The target was a HicB-like antitoxin of toxin-antitoxin system domain-containing protein from Bacilli.

Target sequence: MKNVVVYPVVISPLSADGFHLVTIPDIDGITQGETIAEAIEYARDYIGNAIAFADESINKPNTVSFTPKENDIVTLVDIDIEAHKKALDLTPVKKTLTIPSYLNDLGMKQGINFSQTLTDALKDKLL

Starting binder sequence: SIEEAFRAFFGLARVLHRVPAGKGVSREEIREAIRNVREQSPFLPEKYKKIEKRHERMLEKVLQ

Computed backbone of the complex, before any changes:
Amino acid sequence: MKNVVVYPVVISPLSADGFHLVTIPDIDGITQGETIAEAIEYARDYIGNAIAFADESINKPNTVSFTPKENDIVTLVDIDIEAHKKALDLTPVKKTLTIPSYLNDLGMKQGINFSQTLTDALKDKLL
Amino acid sequence: SIEEAFRAFFGLARVLHRVPAGKGVSREEIREAIRNVREQSPFLPEKYKKIEKRHERMLEKVLQ
């Protein structure tokens, strides 16, 4: 856990429309979730994505003051920035490849996951 | 690109966050945020598209 940041997050009560509005004051962030667990998950994703992709400097935690309403839930949401960036880099892409036919035949007979095998091999060579 | 898609998504969220406070959000800023995210929506990961659509609808109600 080398690069974990922790931001305060405000989760509003469940709305009539069936979702919790979620605000992240320090980064002017707003997201939502249909349950408290989903609201926390999406808040964590929002923070990580904002740090990874925002145009401008992201405020440090607890930079912006806020006043929660009576029924708001205020919680601290942590995120491992390095792990989050790696998860974003794992978005799958399609590659059209050619391999020797005998390897294709053997792999199919043995039930090999070709995509995972390629992924593992690339990790070994590049990382 | 996915980076541009997330920046457009954050711009939409930022505008939505500021509208209730009346903090200098013009109608044109709302329209531009919606336009930008719609242009970038094909690159936005699927798990965020439902949230993005809901944010657009909330802002469209403000424009009415």

All structures and binding outcomes described here were computed by a predictive model rather than measured.

Scoring the binder edits A13I+K47I suggested poorer binding than that of the starting design, which remained the baseline. In the binder's first helix, A13 had rested against target I30 and Y46, while K47 in the third helix had touched target Y42 and formed a salt bridge with D45. The variant could not be placed reliably on the target. Crowding at position 13 and loss of charge at position 47 were both plausible causes, but their effects could not be separated.

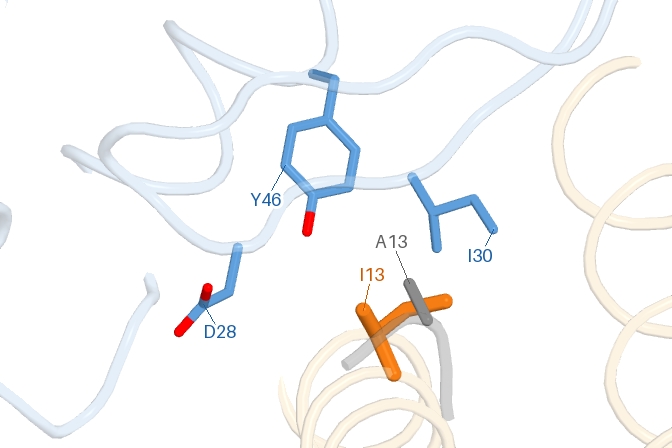
Binder edit A13I near target D28, I30 and Y46, with the old side chain in gray, the new one in orange and target residues in blue. Only one of the repeated predictions is pictured each time, with dashes for its possible hydrogen bonds; only those that persist from model to model count as bonds in the text.

For the R54K variant, the predicted affinity declined, and the edit was dropped. Binder R54, in the third helix, had lain against target F19 and Q32, hydrogen bonding to Q32 and pairing with E34. No dependable pose emerged for lysine. Since the positive charge was preserved, the site probably depended on the reach and flat, hydrogen-bonding guanidinium group of arginine.

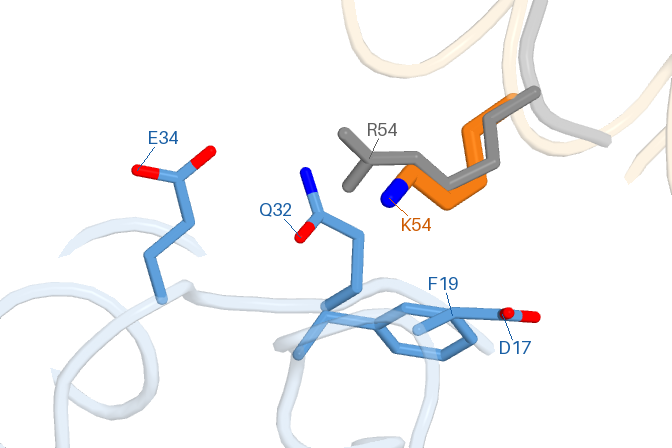
Binder edit R54K with target D17, F19, Q32 and E34.

With I51S, the modeled affinity of the binder for the target fell, so isoleucine stayed. This third-helix residue had packed against target Q32 and Y42. Serine's placement was uncertain, but such a small, polar side chain would presumably have left the tyrosine ring less well covered.

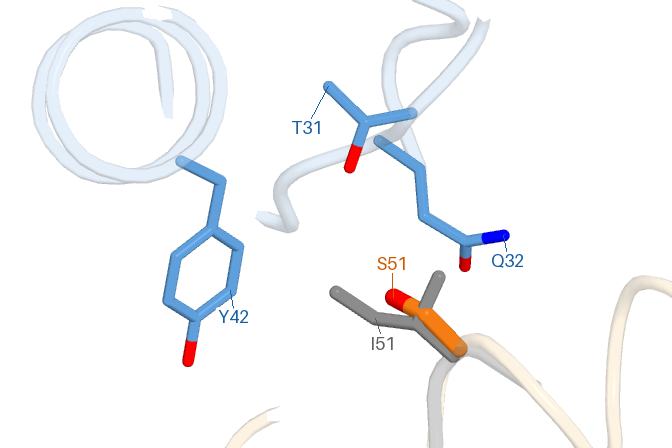
Binder edit I51S, overlaid on the baseline pose, with target T31, Q32 and Y42.

The next variant modeled was F6M+L16K, which appeared to impair binding severely and was discarded. Both positions lay in the first helix, where F6 had contacted target N49 and F53, and L16 had met target I30. The pair of edits removed an aromatic ring and put a charge where a nonpolar contact had been. Either could have been costly, and no trustworthy bound structure was available to distinguish them.

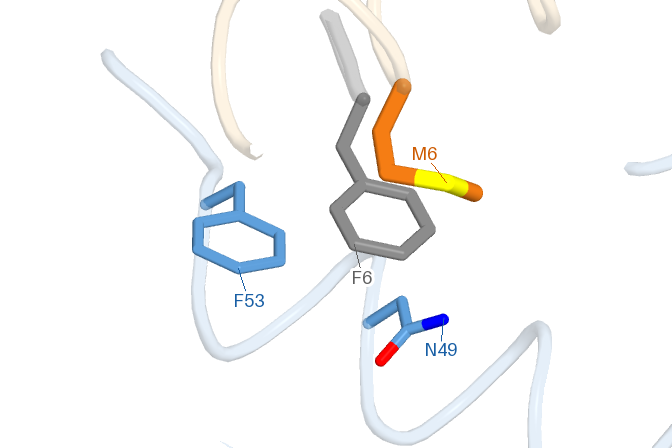
Binder edit F6M beside target N49 and F53.

Under F6R, predicted affinity for the target went down sharply, and the baseline was unchanged. Here the ring that had met target N49 and F53 was replaced without any accompanying edit. Although the new contacts were unresolved, the result suggested that a flexible, charged side chain was a poor substitute for an aromatic partner to target F53.

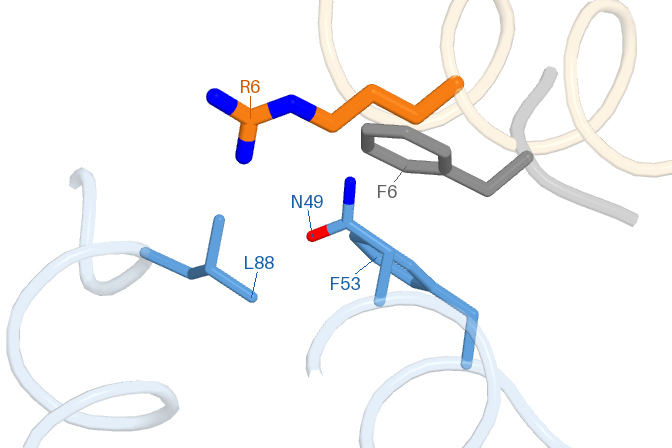
Binder edit F6R with target N49, F53 and L88.

Evaluating I51L suggested weaker predicted binding, and it was not kept. Leucine matched the size and hydrophobicity of the isoleucine that had contacted target Q32 and Y42, yet it yielded no reliable pose. Taken with I51S, this implied that shape mattered, perhaps through isoleucine's branching close to the backbone.

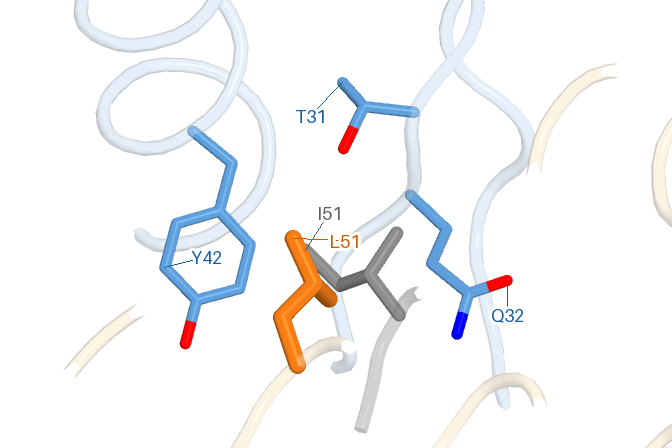
Binder edit I51L near target T31, Q32 and Y42.

For the A13F+L16F variant, computed affinity declined steeply, and both edits were set aside. Binder A13 and L16, about a helical turn apart, had shared target I30, with A13 also touching target Y46. Bulky rings here may have held the first helix away from the target, although the bound arrangement was uncertain and neither edit was tested alone.

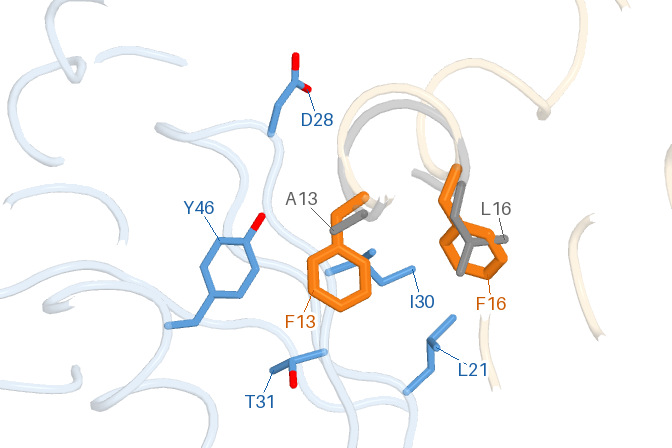
Binder edits A13F+L16F, overlaid on the baseline pose, with target L21, D28, I30, T31 and Y46.

With E3R+H55F, the binder's predicted affinity rose, and this variant became the baseline. In the first helix, R3 kept the contact that E3 had made with target F53 and added a hydrogen bond to the backbone of target A52. In the third, H55 had touched target I30 and hydrogen bonded to Q32, whereas F55 lay across I30, T31 and Q32. Binder M58 also reached target L21, while binder R54 stopped packing against target Q32. The broader packing, the new backbone bond or both could have accounted for the gain.

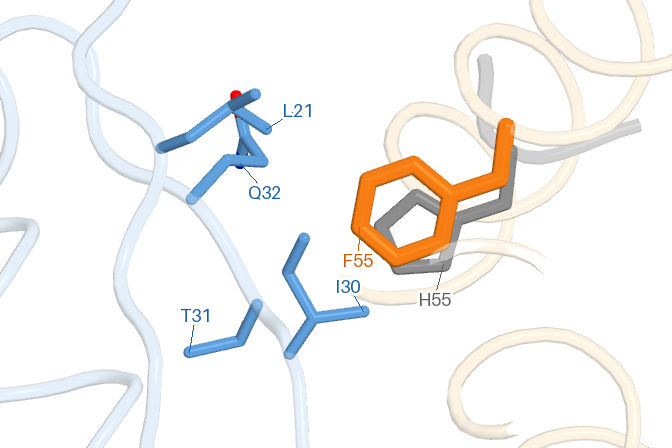
Binder edit H55F with target L21, I30, T31 and Q32.

When R3I+I51L was modeled, it appeared to impair binding greatly and was not carried forward. No credible pose was obtained, but an isoleucine side chain could not have supplied the hydrogen bond from binder R3 to the backbone of target A52. I51L, beside target Q32 and Y42, had already been unfavorable alone, so the loss could not be assigned simply to position 3.

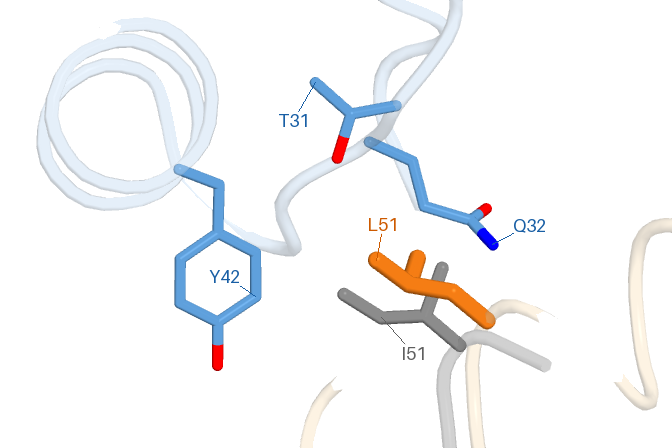
Binder edit I51L beside target T31, Q32 and Y42.

Under H17Y, modeled affinity for the target went up, and the edit joined the baseline. H17, in the binder's first helix, had contacted target T23, D28 and I30; tyrosine retained these and extended to P25. Aromatic rings pack well against proline, which may have outweighed the contacts lost between binder A13 and target I30 and between binder R14 and target D28.

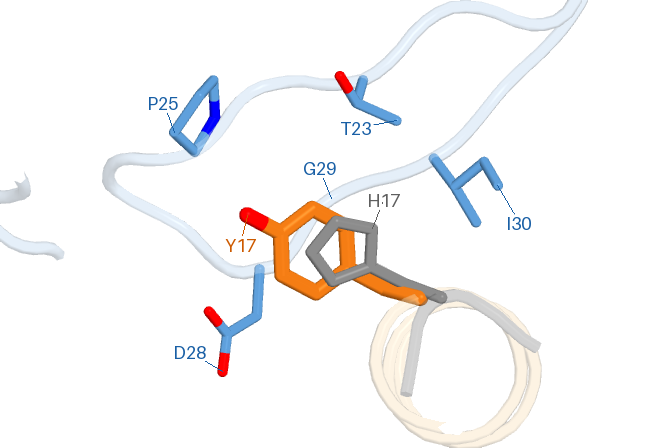
Binder edit H17Y with target T23, P25, D28, G29 and I30.

Scoring R7N suggested better predicted binding, and it too was adopted. In the first helix, R7 had hydrogen bonded to the backbone of target F53 and formed a salt bridge with D55. Asparagine gave up the salt bridge but bonded to the backbones of both residues and packed against target A54 and D55. Binder F10 also gained contact with target A54, and binder A13 regained target I30. The short amide, both a donor and an acceptor, seemed to allow a closer fit where the target's helix gave way to a loop.

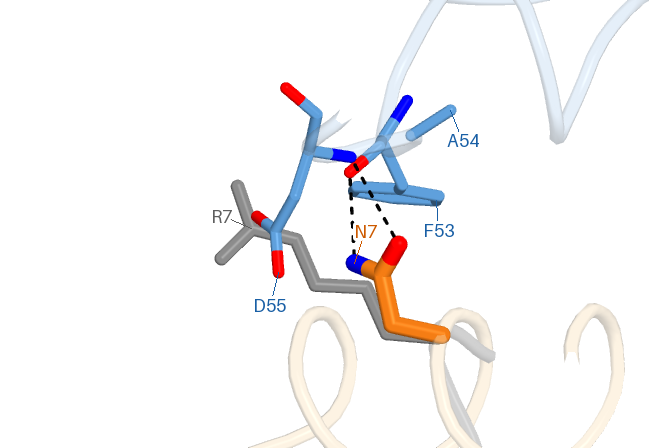
Binder edit R7N alongside target F53, A54 and D55.

For the L16V+I51Y variant, predicted affinity declined greatly, and the baseline stood. Binder V16 still touched target I30, and Y51 added a hydrogen bond to target T31 while retaining Q32 and Y42. Binder R54 regained its packing against target Q32, but binder A13, K47 and F55 lost target I30, Y42 and Q32, respectively. The larger tyrosine may have disturbed its neighbors, although valine's weaker preference for helices could also have contributed.

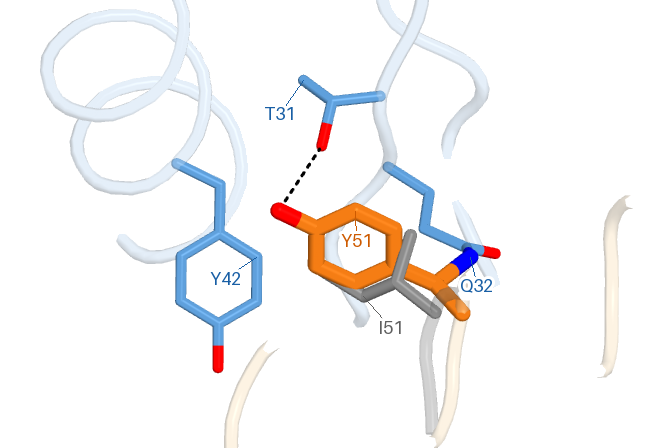
Binder edit I51Y with target T31, Q32 and Y42.

With E39K, the computed affinity stayed about where it was, and the edit was not retained. Position 39 lay in the binder's second helix, and neither side chain made lasting contact with the target, which probably explained why even a charge reversal mattered little.

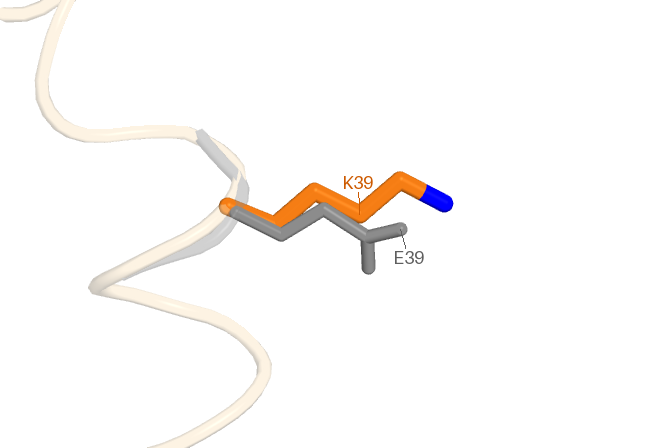
Binder edit E39K, with no target residue near enough to be drawn.

Modeled next was I2F, which appeared to leave binding essentially unaffected, so I2 remained. Both side chains contacted target F53 from the start of the first helix, and binder Y17 lost its contact with target I30 in the variant. An extra ring at this end of the helix seemed to offer no net advantage.

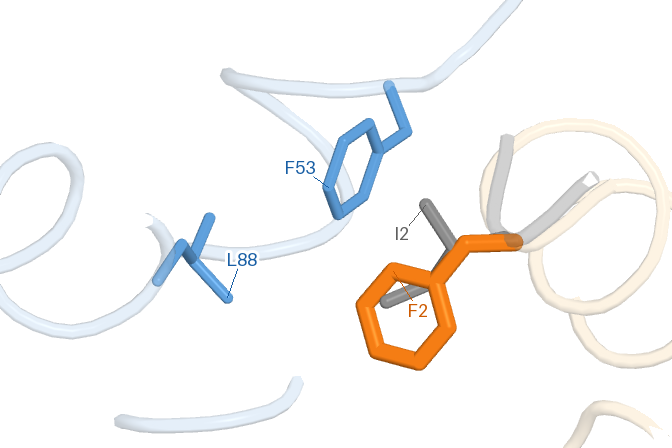
Binder edit I2F near target F53 and L88.

Under F10T, predicted affinity went down substantially, and the edit was rejected. From the first helix, F10 had spanned target Y46, N49, A50, F53 and A54, whereas threonine reached only Y46. Binder F6 picked up target Y46, but binder N7 lost its hydrogen bonds to the target backbone and its contact with A54. The phenylalanine therefore seemed both to cover the target helix and to hold the neighboring polar contacts in place.

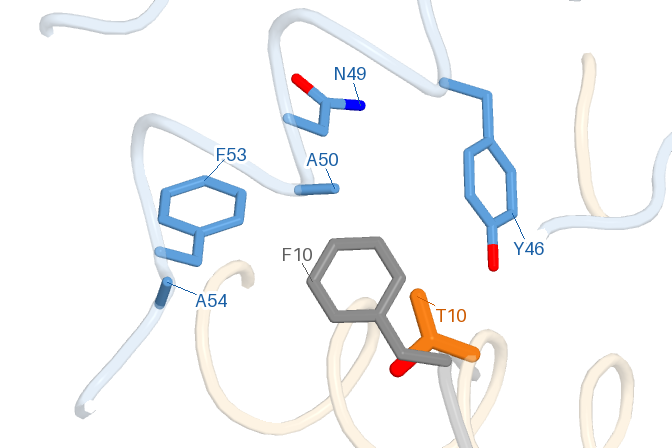
Binder edit F10T with target Y46, N49, A50, F53 and A54.

Evaluating P20L+K47S suggested stronger predicted binding, and the pair entered the baseline. P20, in the first helix, had made no persistent contact, while leucine just grazed target L21 and I30. In the third helix, S47 kept the contact with target Y42 but gave up lysine's salt bridges to target E41 and D45. Binder A13 and Y17 both lost target I30. These contacts did not explain the gain. Replacing proline may have steadied the helix, but neither edit was isolated.

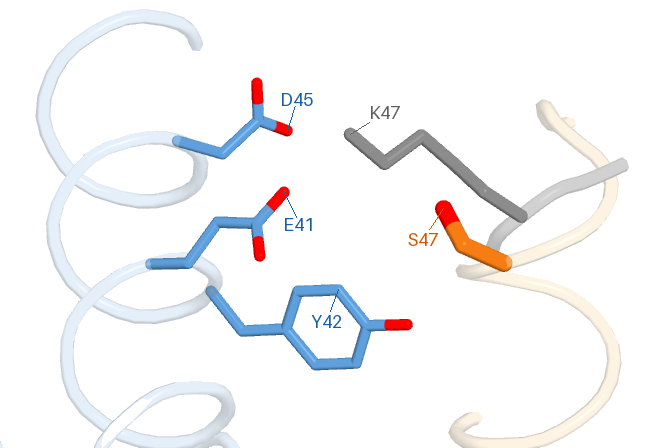
Binder edit K47S beside target E41, Y42 and D45.

For the I2V+Y17W variant, modeled affinity declined, and neither edit was kept. Binder V2 still met target F53, and W17 added target I30 to the contacts that tyrosine had made with T23, P25 and D28. In the third helix, however, binder F55 lost target Q32 and binder M58 lost target L21. The large indole may have shifted that helix, although a cost from I2V could not be excluded.

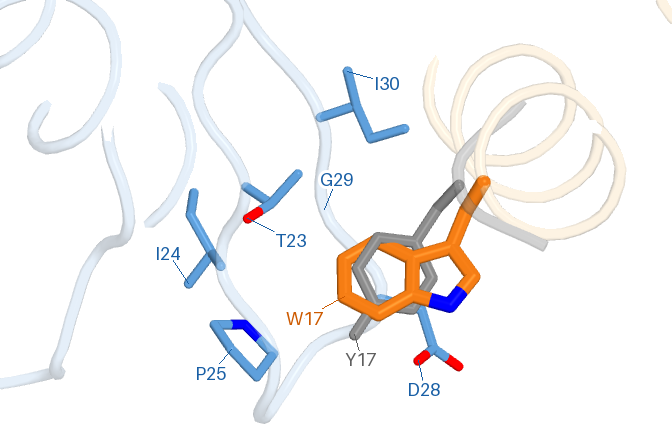
Binder edit Y17W with target T23, I24, P25, D28, G29 and I30.

With Y17R, the binder's predicted affinity held roughly steady, and tyrosine stayed in the baseline. Arginine left target T23 and P25, lay along D28, G29 and I30, and formed a salt bridge with D28, while binder M58 gained target F19. The charge pairing and new contacts apparently made up for the lost ring packing.

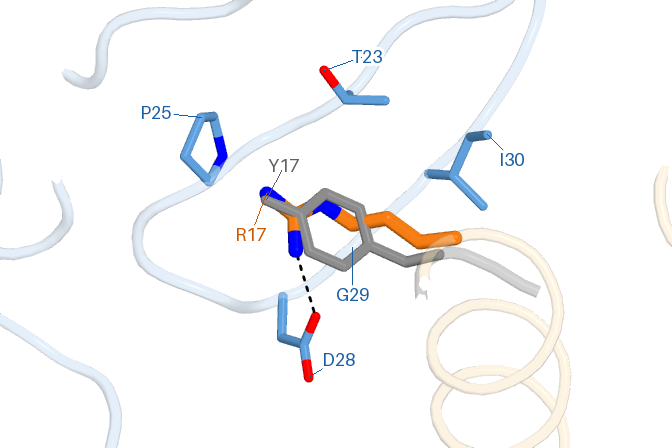
Binder edit Y17R near target T23, P25, D28, G29 and I30.

When N7I was modeled, it appeared to impair binding and was dropped. Binder N7 had hydrogen bonded to the backbones of target F53 and D55 and to the D55 side chain. Isoleucine only brushed these residues, and binder F10 lost target A54. Together with R7N, this suggested that the site favored a compact side chain able to form hydrogen bonds.

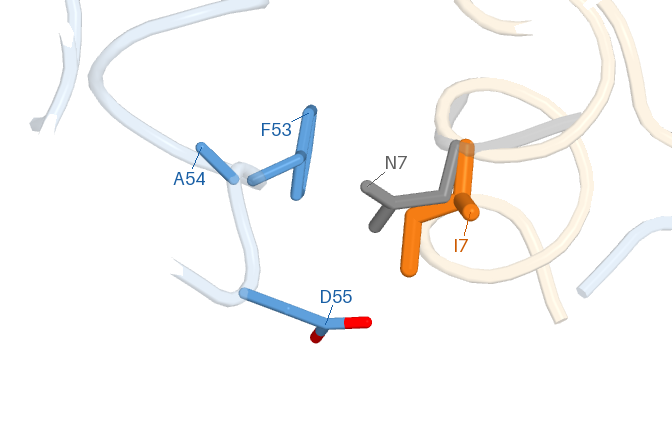
Binder edit N7I with target F53, A54 and D55.

The best design overall carried E3R+R7N+H17Y+P20L+K47S+H55F. It was predicted to bind far better than the starting design, and its interface was modeled with confidence.

Final binder sequence: SIREAFNAFFGLARVLYRVLAGKGVSREEIREAIRNVREQSPFLPESYKKIEKRFERMLEKVLQ

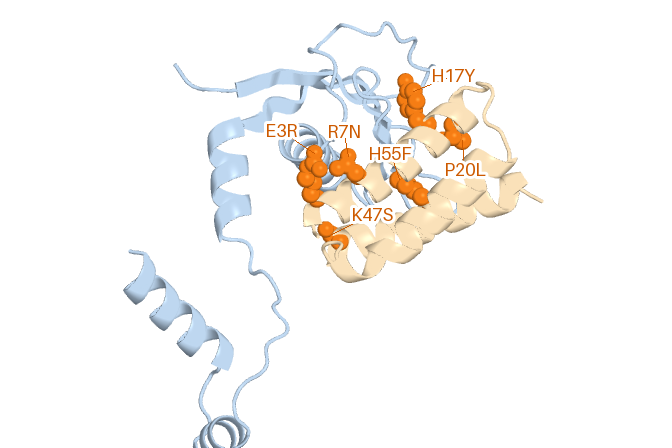
The whole final complex, with the target in pale blue, the binder in pale orange and side chains that differ from the start as orange spheres.

On the binder's first helix, the predictions favored phenylalanines at positions 6 and 10 against the target helix from Y46 to F53, with asparagine at position 7 bonding to the adjoining target backbone. Binder position 17 suited either a tyrosine reaching target P25 or an arginine pairing with target D28. On the third helix, they favored isoleucine at position 51 against target Q32 and Y42, and arginine at position 54 against target F19, Q32 and E34. Binder F55, covering the target strand from I30 to Q32, was favored together with R3, as was L20 with S47, but only as pairs.

The predictions argued against arginine at binder position 6, a small polar residue at 10, a nonpolar one at 7, and even the conservative edits I51L and R54K. Added bulk at positions 13, 16 and 51, lysine at 16 and tryptophan at 17 also warranted caution, although each was tested only alongside another edit. Overall, the modeled target favored closely fitted nonpolar packing and hydrogen bonds to its backbone over larger side chains or a greater number of salt bridges.